The starting design is a 65-residue minibinder with two helices, set against the large ribosomal subunit protein bL25 from Bacillota. Every structure and binding effect described here is a computational prediction, not a measurement.

The target: MFTLKVEKRENDSKGRQLRRQGIIPAVLYGKHLEESVSLQLPVQEAQKFLRTNFIGSKVELEIGKKKHLAILKEATYTPGVNKLEHLSFQALKAGEKVKSVAKVILSGKEKVKEGLVMQILDEISYIALPMDIVDRIEVNVEKLVLGDVITVADLEFVKNKSVEVQNALDTVVVTVTMPKKYVEETEETETAADEVALVGDTAEDEKAKEEASE

The starting binder: GLDLSGFSREEKRRIFRVFDKNQKKHIRILEELARSGNKEAAEEYLEFYKEMHEAMYDFYKEEQQ

In silico complex, binder last:
């Protein structure tokens, strides 16, 4: 488990100044805390943490000589620039369930014969005790063939009684499709130049074809 | 388009059986891609879906011969 050394800060409007000095503001909150704790840490340490950890990762926050078990709840970035602005942590208490997410990681993609493995769902939302928190779920796709689909219902994680998955069971996680042969021409000219009707999903495709005929 | 020439007849039969079994899930994927605002992915998946149906039709028509 990653140990992240952080410092308390006064909760004021110094966030922009801190970031200019290479310091990332953060917060620690939780039901068993009387008040949220304003924190700060060097940007280099925050980036080092985020290289191997995700939203939903457990972390040990070292504040002075005290250690707090927490979960990374949010990492805020400046839109477009991808510059880290803020980290939010939720304190964990043994015996109390907490909401978390686990990143879906695909394995065995290289063993899929002809086909493109297309990931539809990036995260699984769930509720569990701190001891049962995971930050990633590996989904093996090596046996999938073209046209195969894996849903949330198909995952072993859903069958784990220690967790309560929050996603709808029929949510698609991954499929195997065929990469479109590169056409030097634009499909845009043929289908997207005007309006594109979703043929399979428009149940009245006979009527929609008459209106969507290019 | 879709090029299935690298598959044997038995492999194609399996592919089409799997695809047909997952019809509702494929439609679900199209809905999610459209809802997410990823128009390019939605259009590419729709084309895949249409081409698979065409290939499947041709395959089963040929099997009746």
């Amino acid at each position: 488990m990653f140990t992240l050394k952080v410092e308390k800060r006064e909760n004021d409007s110094k966030g922009r100044q801190l970031r200019r000095q290479g310091i990332i503001p953060a917060v620690l909150y939780g039901k068993h805390l009387e008040e949220s704790v304003s924190l700060q840490l060097p940007v280099q340490e925050a980036q080092k943490f985020l290289r191997t950890n995700f939203i939903g990762s457990k972390v040990e926050l070292e504040i002075g000589k005290k250690k707090h078990l927490a979960i990374l709840k949010e990492a805020t970035y400046t839109p477009g620039v991808n510059k880290l602005e803020h980290l939010s942590f939720q304190a964990l208490k043994a015996g109390e369930k907490v909401k978390s997410v686990a990143k879906v990681i695909l394995s065995g993609k290289e063993k899929v014969k002809e086909g493109l493995v297309m990931q539809i769902l990036d995260e699984i939302s769930y509720i569990a005790l701190p001891m049962d928190i995971v930050d990633r779920i590996e989904v093996n796709v090596e046996k999938l063939v073209l046209g195969d689909v894996i849903t949330v219902a198909d995952l072993e994680f859903v069958k784990n009684k220690s967790v309560e998955v929050q996603n709808a069971l029929d949510t698609v996680v991954v499929t195997v499709t065929m990469p479109k042969k590169y056409v030097e021409e634009t499909e845009e000219t043929e289908t997207a130049a005007d309006e594109v009707a979703l043929v399979g999903d428009t149940a009245e495709d006979e009527k929609a074809k008459e209106e969507a005929s290019e | 388009g879709l090029d299935l020439s690298g598959f044997s007849r038995e492999e194609k039969r399996r592919i089409f059986r799997v695809f047909d079994k997952n019809q509702k899930k494929h439609i679900r994927i199209l809905e999610e891609l459209a809802r997410s605002g990823n128009k390019e992915a939605a259009e590419e998946y729709l084309e895949f879906y249409k081409e698979m149906h065409e290939a499947m039709y041709d395959f089963y028509k040929e099997e009746q011969q």

Helix 1 of the binder runs along a stretch of target loop and strand, from V145 to T151. The binder's I15 and V18 make nonpolar contacts there, while N22 and H26 hydrogen-bond to the backbone of the target's G147. Further along, the binder's R28 forms a salt bridge with D170, I29 rests against V149, V172 and T175, and L33 meets M118. From helix 2, Y45 lies across the target's M118, T175 and T177, and F48 and M52 converge on its L146.

Each design below carries one mutation to the binder and is compared with the incumbent, the best design up to that point.

Q: What does I27→V, in helix 1, do?

A: Predicted affinity is essentially unchanged, and the starting design remains the incumbent. Neither isoleucine nor valine keeps up a contact with the target here, so trimming one carbon takes nothing from the interface.

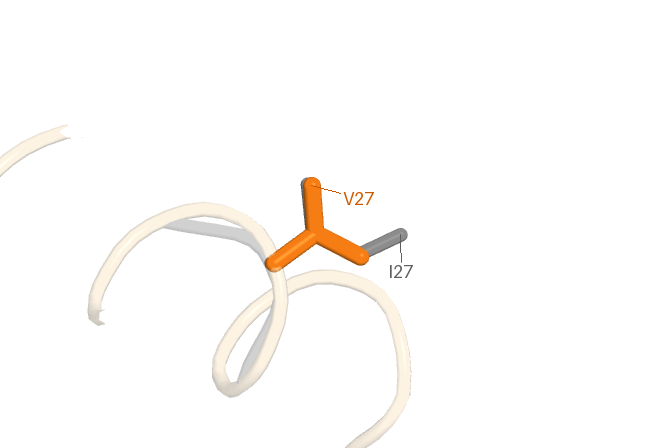
I27→V, with the old side chain in gray and the new one in orange; target residues, blue in these close-ups, are too distant to appear here. The close-ups each come from a single predicted structure, whose polar contacts are dashed; only those that persist from model to model count as bonds in the text.

Q: How does F48→N, in helix 2, fare?

A: This design is expected to be a weaker binder, so the phenylalanine stays. Its ring sits against the target's L146, T177 and M178, a largely nonpolar patch. With asparagine there is no reliable model of the complex to inspect, but a small polar amide is probably a poor substitute for a broad hydrophobic face.

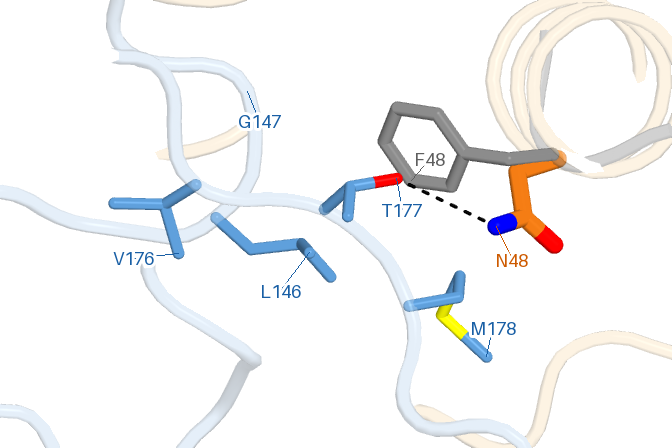
F48→N beside the target's L146, T177 and M178.

Q: And F48→D, at the same position?

A: Predicted affinity is much lower, and the mutation is dropped. Again the binder cannot be placed with confidence. Aspartate gives up the ring's contacts with L146, T177 and M178, and would also bring a charge to a patch with little to compensate for the water it must shed. That may be why it does worse than asparagine.

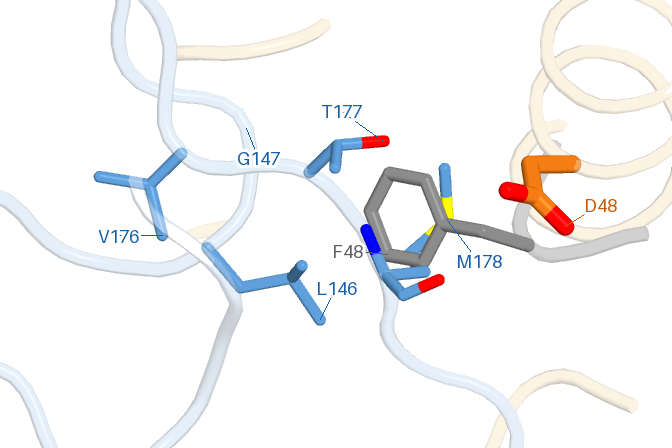
F48→D with the target's L146, T177 and M178 nearby.

Q: What happens with N22→D, in the middle of helix 1?

A: The mutation is predicted to be severely damaging and is not kept. N22 hydrogen-bonds to the backbone of the target's G147 and leans on V149. Aspartate has nearly the same shape, but it cannot donate a hydrogen bond, and it would put a negative charge near the target's D148. Either could account for the result, though the variant's placement is too uncertain to tell.

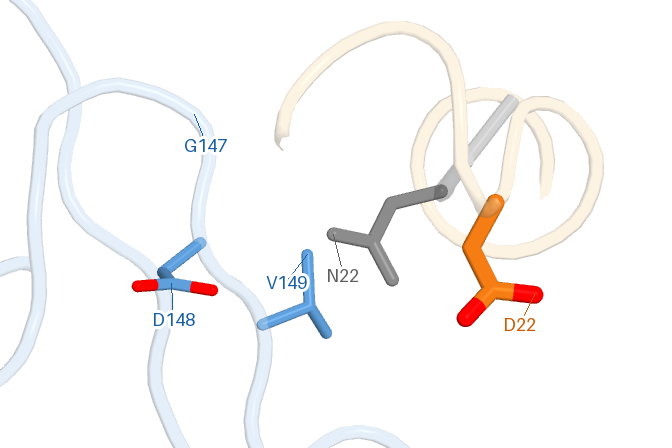
N22→D next to the target's G147, D148 and V149.

Q: What about R14→Y, early in helix 1?

A: Predicted affinity is much higher, and this design becomes the incumbent. Arginine only grazes the target's V145, whereas tyrosine settles against it. An aromatic ring plausibly covers a valine better than a flexible, charged side chain does. The binder also repositions, bringing its F7 against the target's K113, so the gain may not all be local.

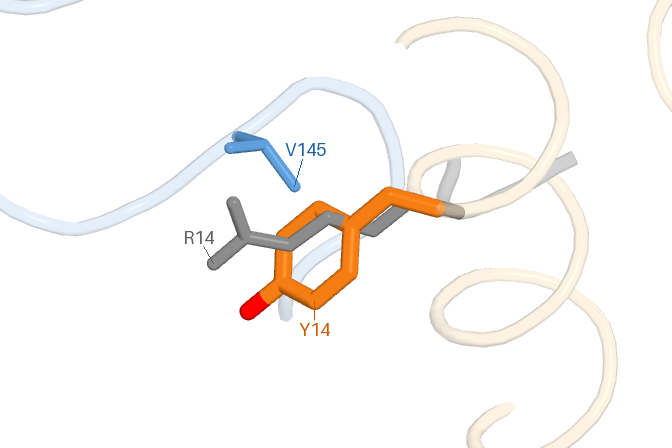
R14→Y alongside the target's V145.

Q: What is the effect of L33→Y, late in helix 1?

A: It is predicted to destabilize the complex, and the R14→Y design stays in front. Leucine makes good contact with the target's M118, but tyrosine only brushes M118 and I120. The binder moves, and a new salt bridge between its K50 and the target's E195 does not make up the difference. The ring may be too bulky or rigid to sit where leucine does.

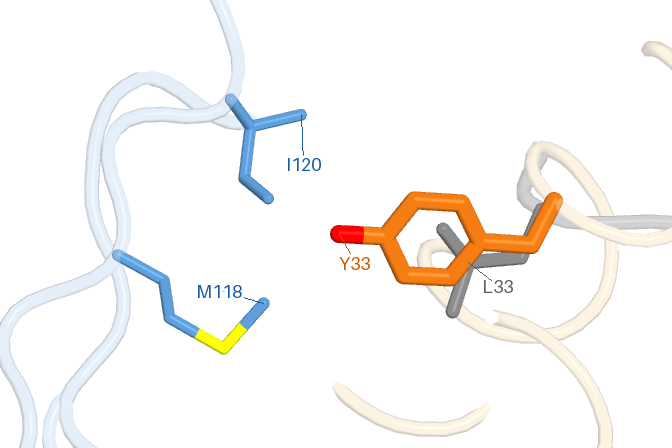
L33→Y near the target's M118 and I120.

Q: What does F48→A do to the incumbent?

A: The design is expected to be a far weaker binder and is set aside. As with the other replacements here, no dependable binding arrangement emerges. Alanine is nonpolar but too short to span the target's L146, T177 and M178. Taken together, the variants suggest that this site needs hydrophobic bulk, and that avoiding polarity is not enough.

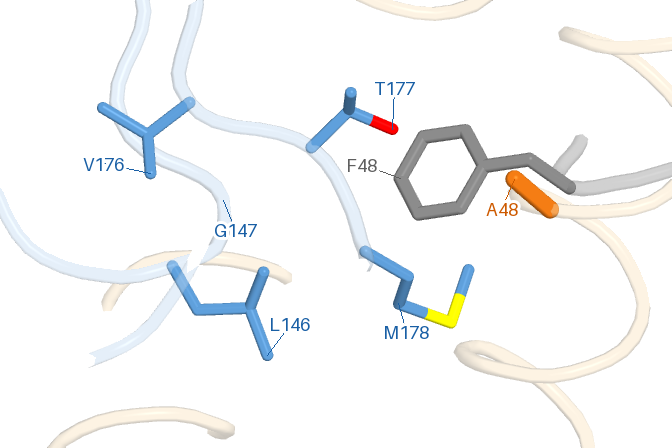
F48→A facing the target's L146, T177 and M178.

Q: How does E32→Q, in helix 1, turn out?

A: It is predicted to be advantageous, and it joins Y14 in a new incumbent. Glutamate makes only glancing contact with the target's I120 and V172. Glutamine nestles against I120, T171 and V172 and hydrogen-bonds to the V172 backbone. The likely reason is that a neutral amide can donate a hydrogen bond and is easier to bury, especially near the acidic D170. As the binder adjusts, its Y45 loses contact with the target's M118.

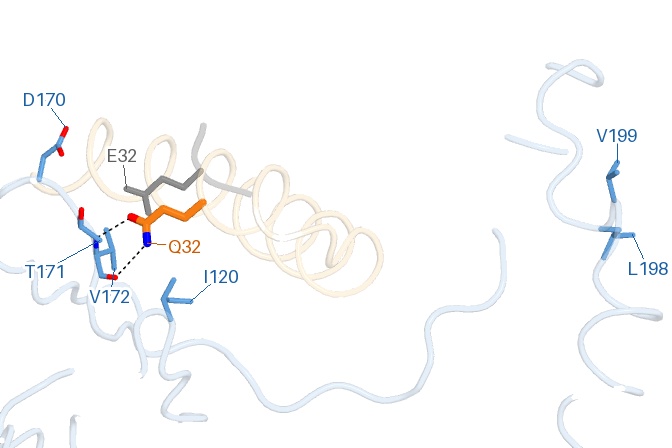
E32→Q among the target's I120, D170, T171 and V172.

Q: What comes of Y45→L, in helix 2?

A: Predicted affinity is far lower, so the tyrosine is retained. In the incumbent it lies against the target's T175 and T177, and in the starting design it also hydrogen-bonds to T175. Leucine is shorter and has neither a flat ring nor a hydroxyl to offer these threonines. The variant yields no trustworthy complex, leaving open which feature matters more.

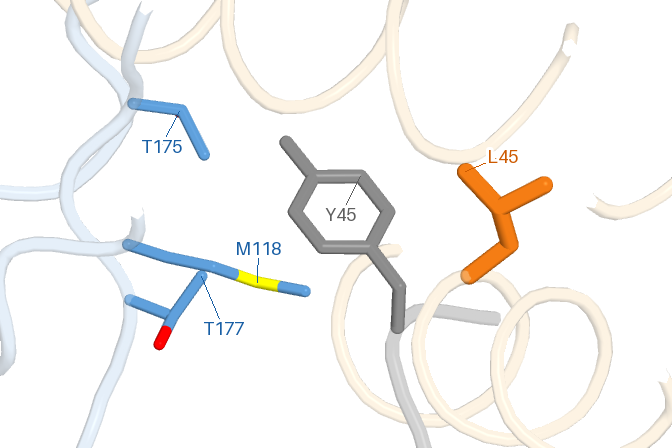
Y45→L by the target's M118, T175 and T177.

Q: What does I29→A, in helix 1, bring?

A: This design is expected to be a stronger binder and takes over as the incumbent, with Y14 and Q32 carried along. Isoleucine touches the target's V149, V172 and T175, while alanine keeps only V172. But the binder reseats itself: its F7 reaches L146, its V18 reaches G147, and its K25 forms a salt bridge with D154. Isoleucine may have been propping the helix away from a better fit, and alanine also favors helical structure.

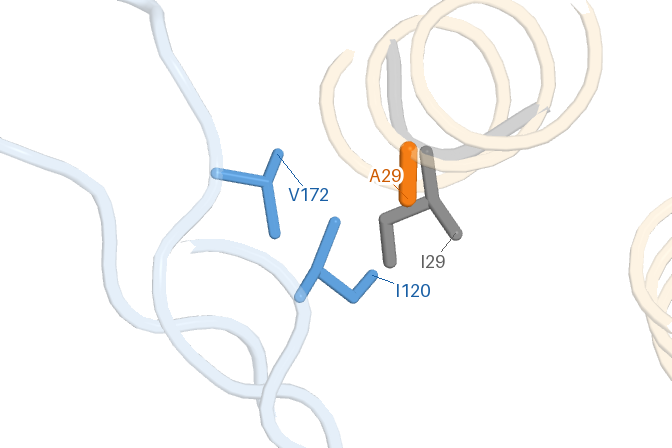
I29→A with the target's I120 and V172.

Q: What follows from K50→L, in helix 2?

A: The swap is predicted to be tolerated, with no gain to displace the incumbent. Neither side chain engages the target consistently. The lysine's salt bridge in the L33→Y design is absent from the incumbent, so there is little to lose.

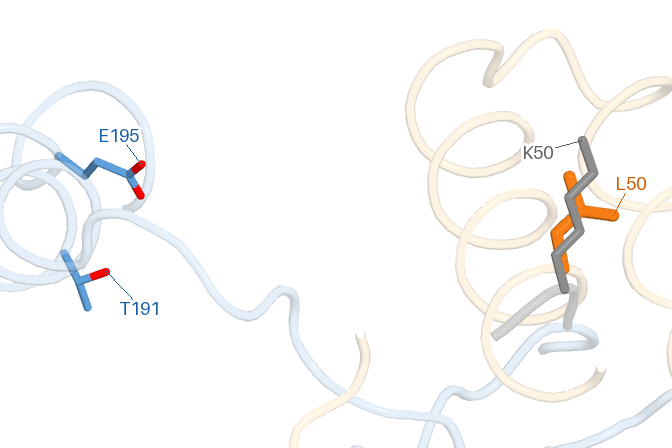
K50→L in the vicinity of the target's T191 and E195.

Q: And A41→E, also in helix 2?

A: Predicted affinity stays about level, and the alanine is kept. It has no lasting contact with the target, whereas the longer glutamate reaches M118. A charged side chain may gain little from touching a methionine, and an added contact need not mean a better design.

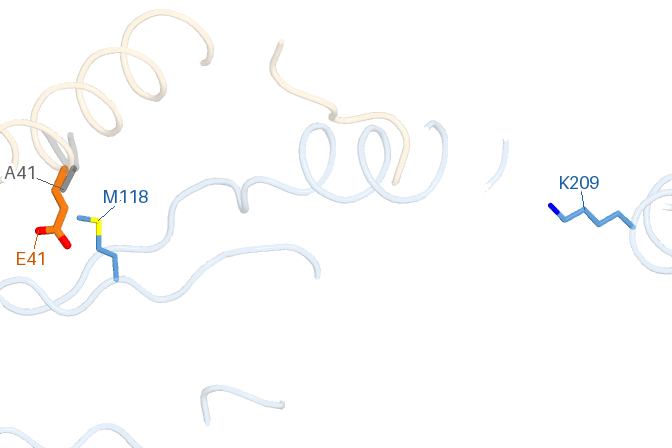
A41→E near the target's M118 and K209.

Q: How does A34→K, toward the end of helix 1, compare?

A: It is expected to bind about as well as the incumbent, which holds its place. Neither residue has a persistent partner on the target. Elsewhere, the binder's E47 regains a salt bridge with the target's K180 that the starting design also has, without evident benefit.

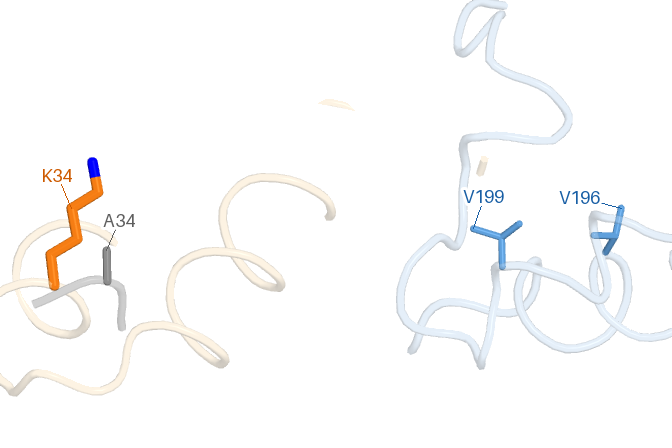
A34→K with the target's V196 and V199.

Q: What does L4→M, in the binder's N-terminal loop, change?

A: The mutation is predicted to be neutral and is not adopted. Leucine skims the target's L146, and methionine makes fuller contact as the binder shifts. The contacts do not explain why this brings no advantage.

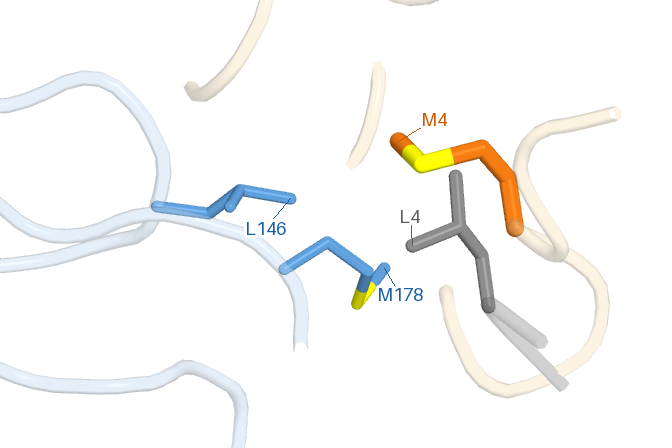
L4→M beside the target's L146 and M178.

Q: What about R35→Y, at the end of helix 1?

A: Predicted affinity hardly moves, and the incumbent stands. Neither arginine nor tyrosine holds on to the target, although the salt bridge from the binder's E47 to K180 appears again. The same swap helped at position 14, presumably because the ring had a nonpolar partner there.

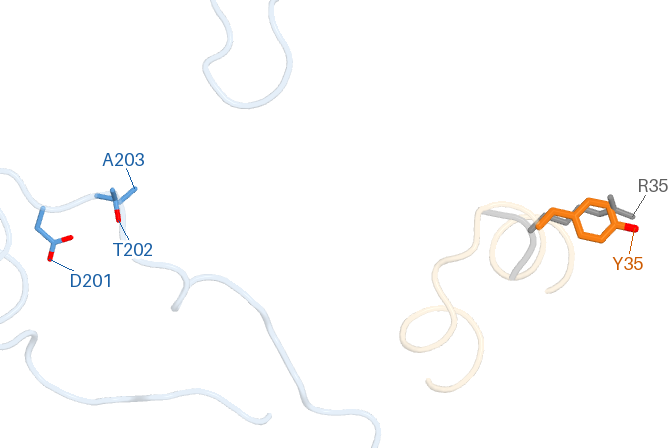
R35→Y with the target's D201, T202 and A203.

Q: How does Q32→N, in helix 1, do?

A: It is predicted to destabilize the complex sharply, so glutamine stays. Asparagine has the same amide on a chain one carbon shorter. It makes only faint contact with the target's I120, T171 and V172, and the hydrogen bond to the V172 backbone is gone. The binder also shifts, pulling F7 off the target's L146 and V18 off its G147. With glutamate also inferior, this site seems to require both glutamine's length and its neutral amide.

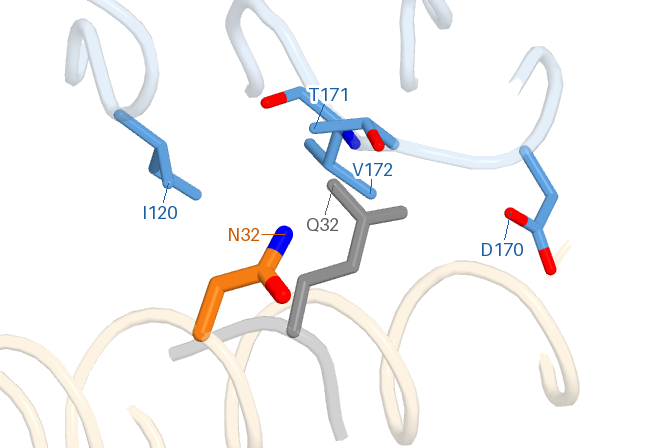
Q32→N among the target's I120, D170, T171 and V172.

Q: What happens with G37→F, in the loop between the helices?

A: It is predicted to be tolerated but no better, and is left out. Neither glycine nor phenylalanine makes sustained contact with the target, so the added ring has nothing there to cover.

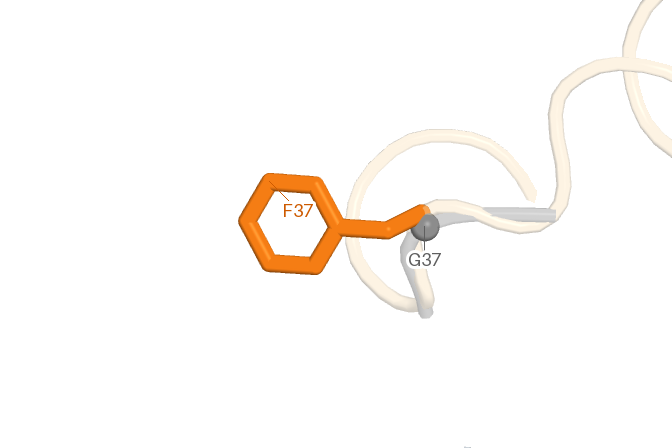
G37→F, with no target residue close enough to be drawn.

Q: What does L4→I, in the N-terminal loop, do?

A: Predicted affinity is much the same, and the incumbent is unchanged. The binder moves, and isoleucine lightly touches the target's L146 and M178, where leucine only skims L146. With leucine, methionine and isoleucine performing alike, this position seems indifferent to the exact shape of a medium-sized nonpolar side chain.

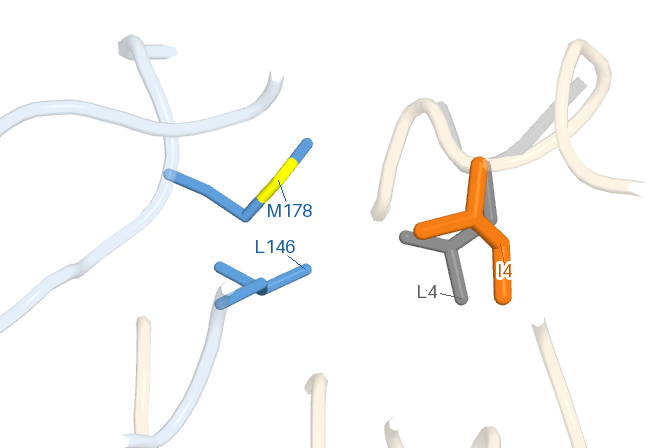
L4→I next to the target's L146 and M178.

The best design overall combines R14→Y, E32→Q and I29→A. Its predicted affinity is much higher than the starting design's, and its interface is modelled with confidence, with the binder's Y45 once more touching M118 and hydrogen-bonding to T175.

The final binder: GLDLSGFSREEKRYIFRVFDKNQKKHIRALEQLARSGNKEAAEEYLEFYKEMHEAMYDFYKEEQQ

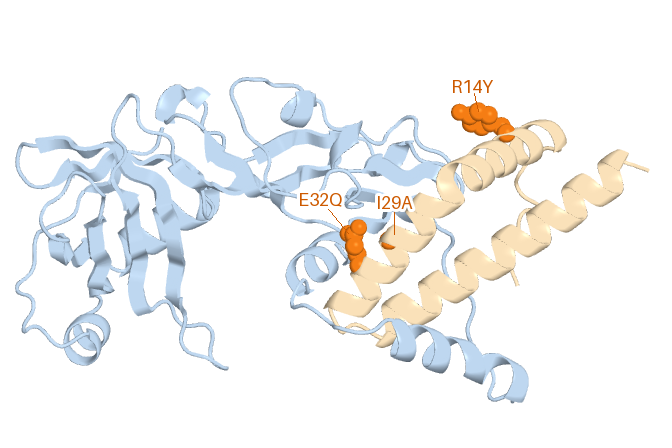
The whole final complex, with the target in pale blue, the binder in pale orange and the side chains that differ from the start as orange spheres.

For this target, the predictions favor aromatic side chains at three binder positions: F48 over the target's L146, T177 and M178, Y45 over its T175 and T177, and Y14 against its V145. They favor neutral amides where the binder meets exposed target backbone, with N22 at G147 and the longer Q32 at V172. Near those anchors, fit appears to matter more than bulk, with a small alanine preferred at position 29 and leucine preferred to tyrosine at 33. The binder's H26 hydrogen bond to G147, and the salt bridges from its K25 and R28 to D154 and D170, also support the modelled interface, although no mutation tests them.

The predictions argue against small or polar residues at binder position 48, leucine at 45, a negative charge at 22 or 32, and a shortened amide at 32. The changes tried at positions 4, 27, 34, 35, 37, 41 and 50 make little predicted difference, so these look like the places with the most freedom to vary.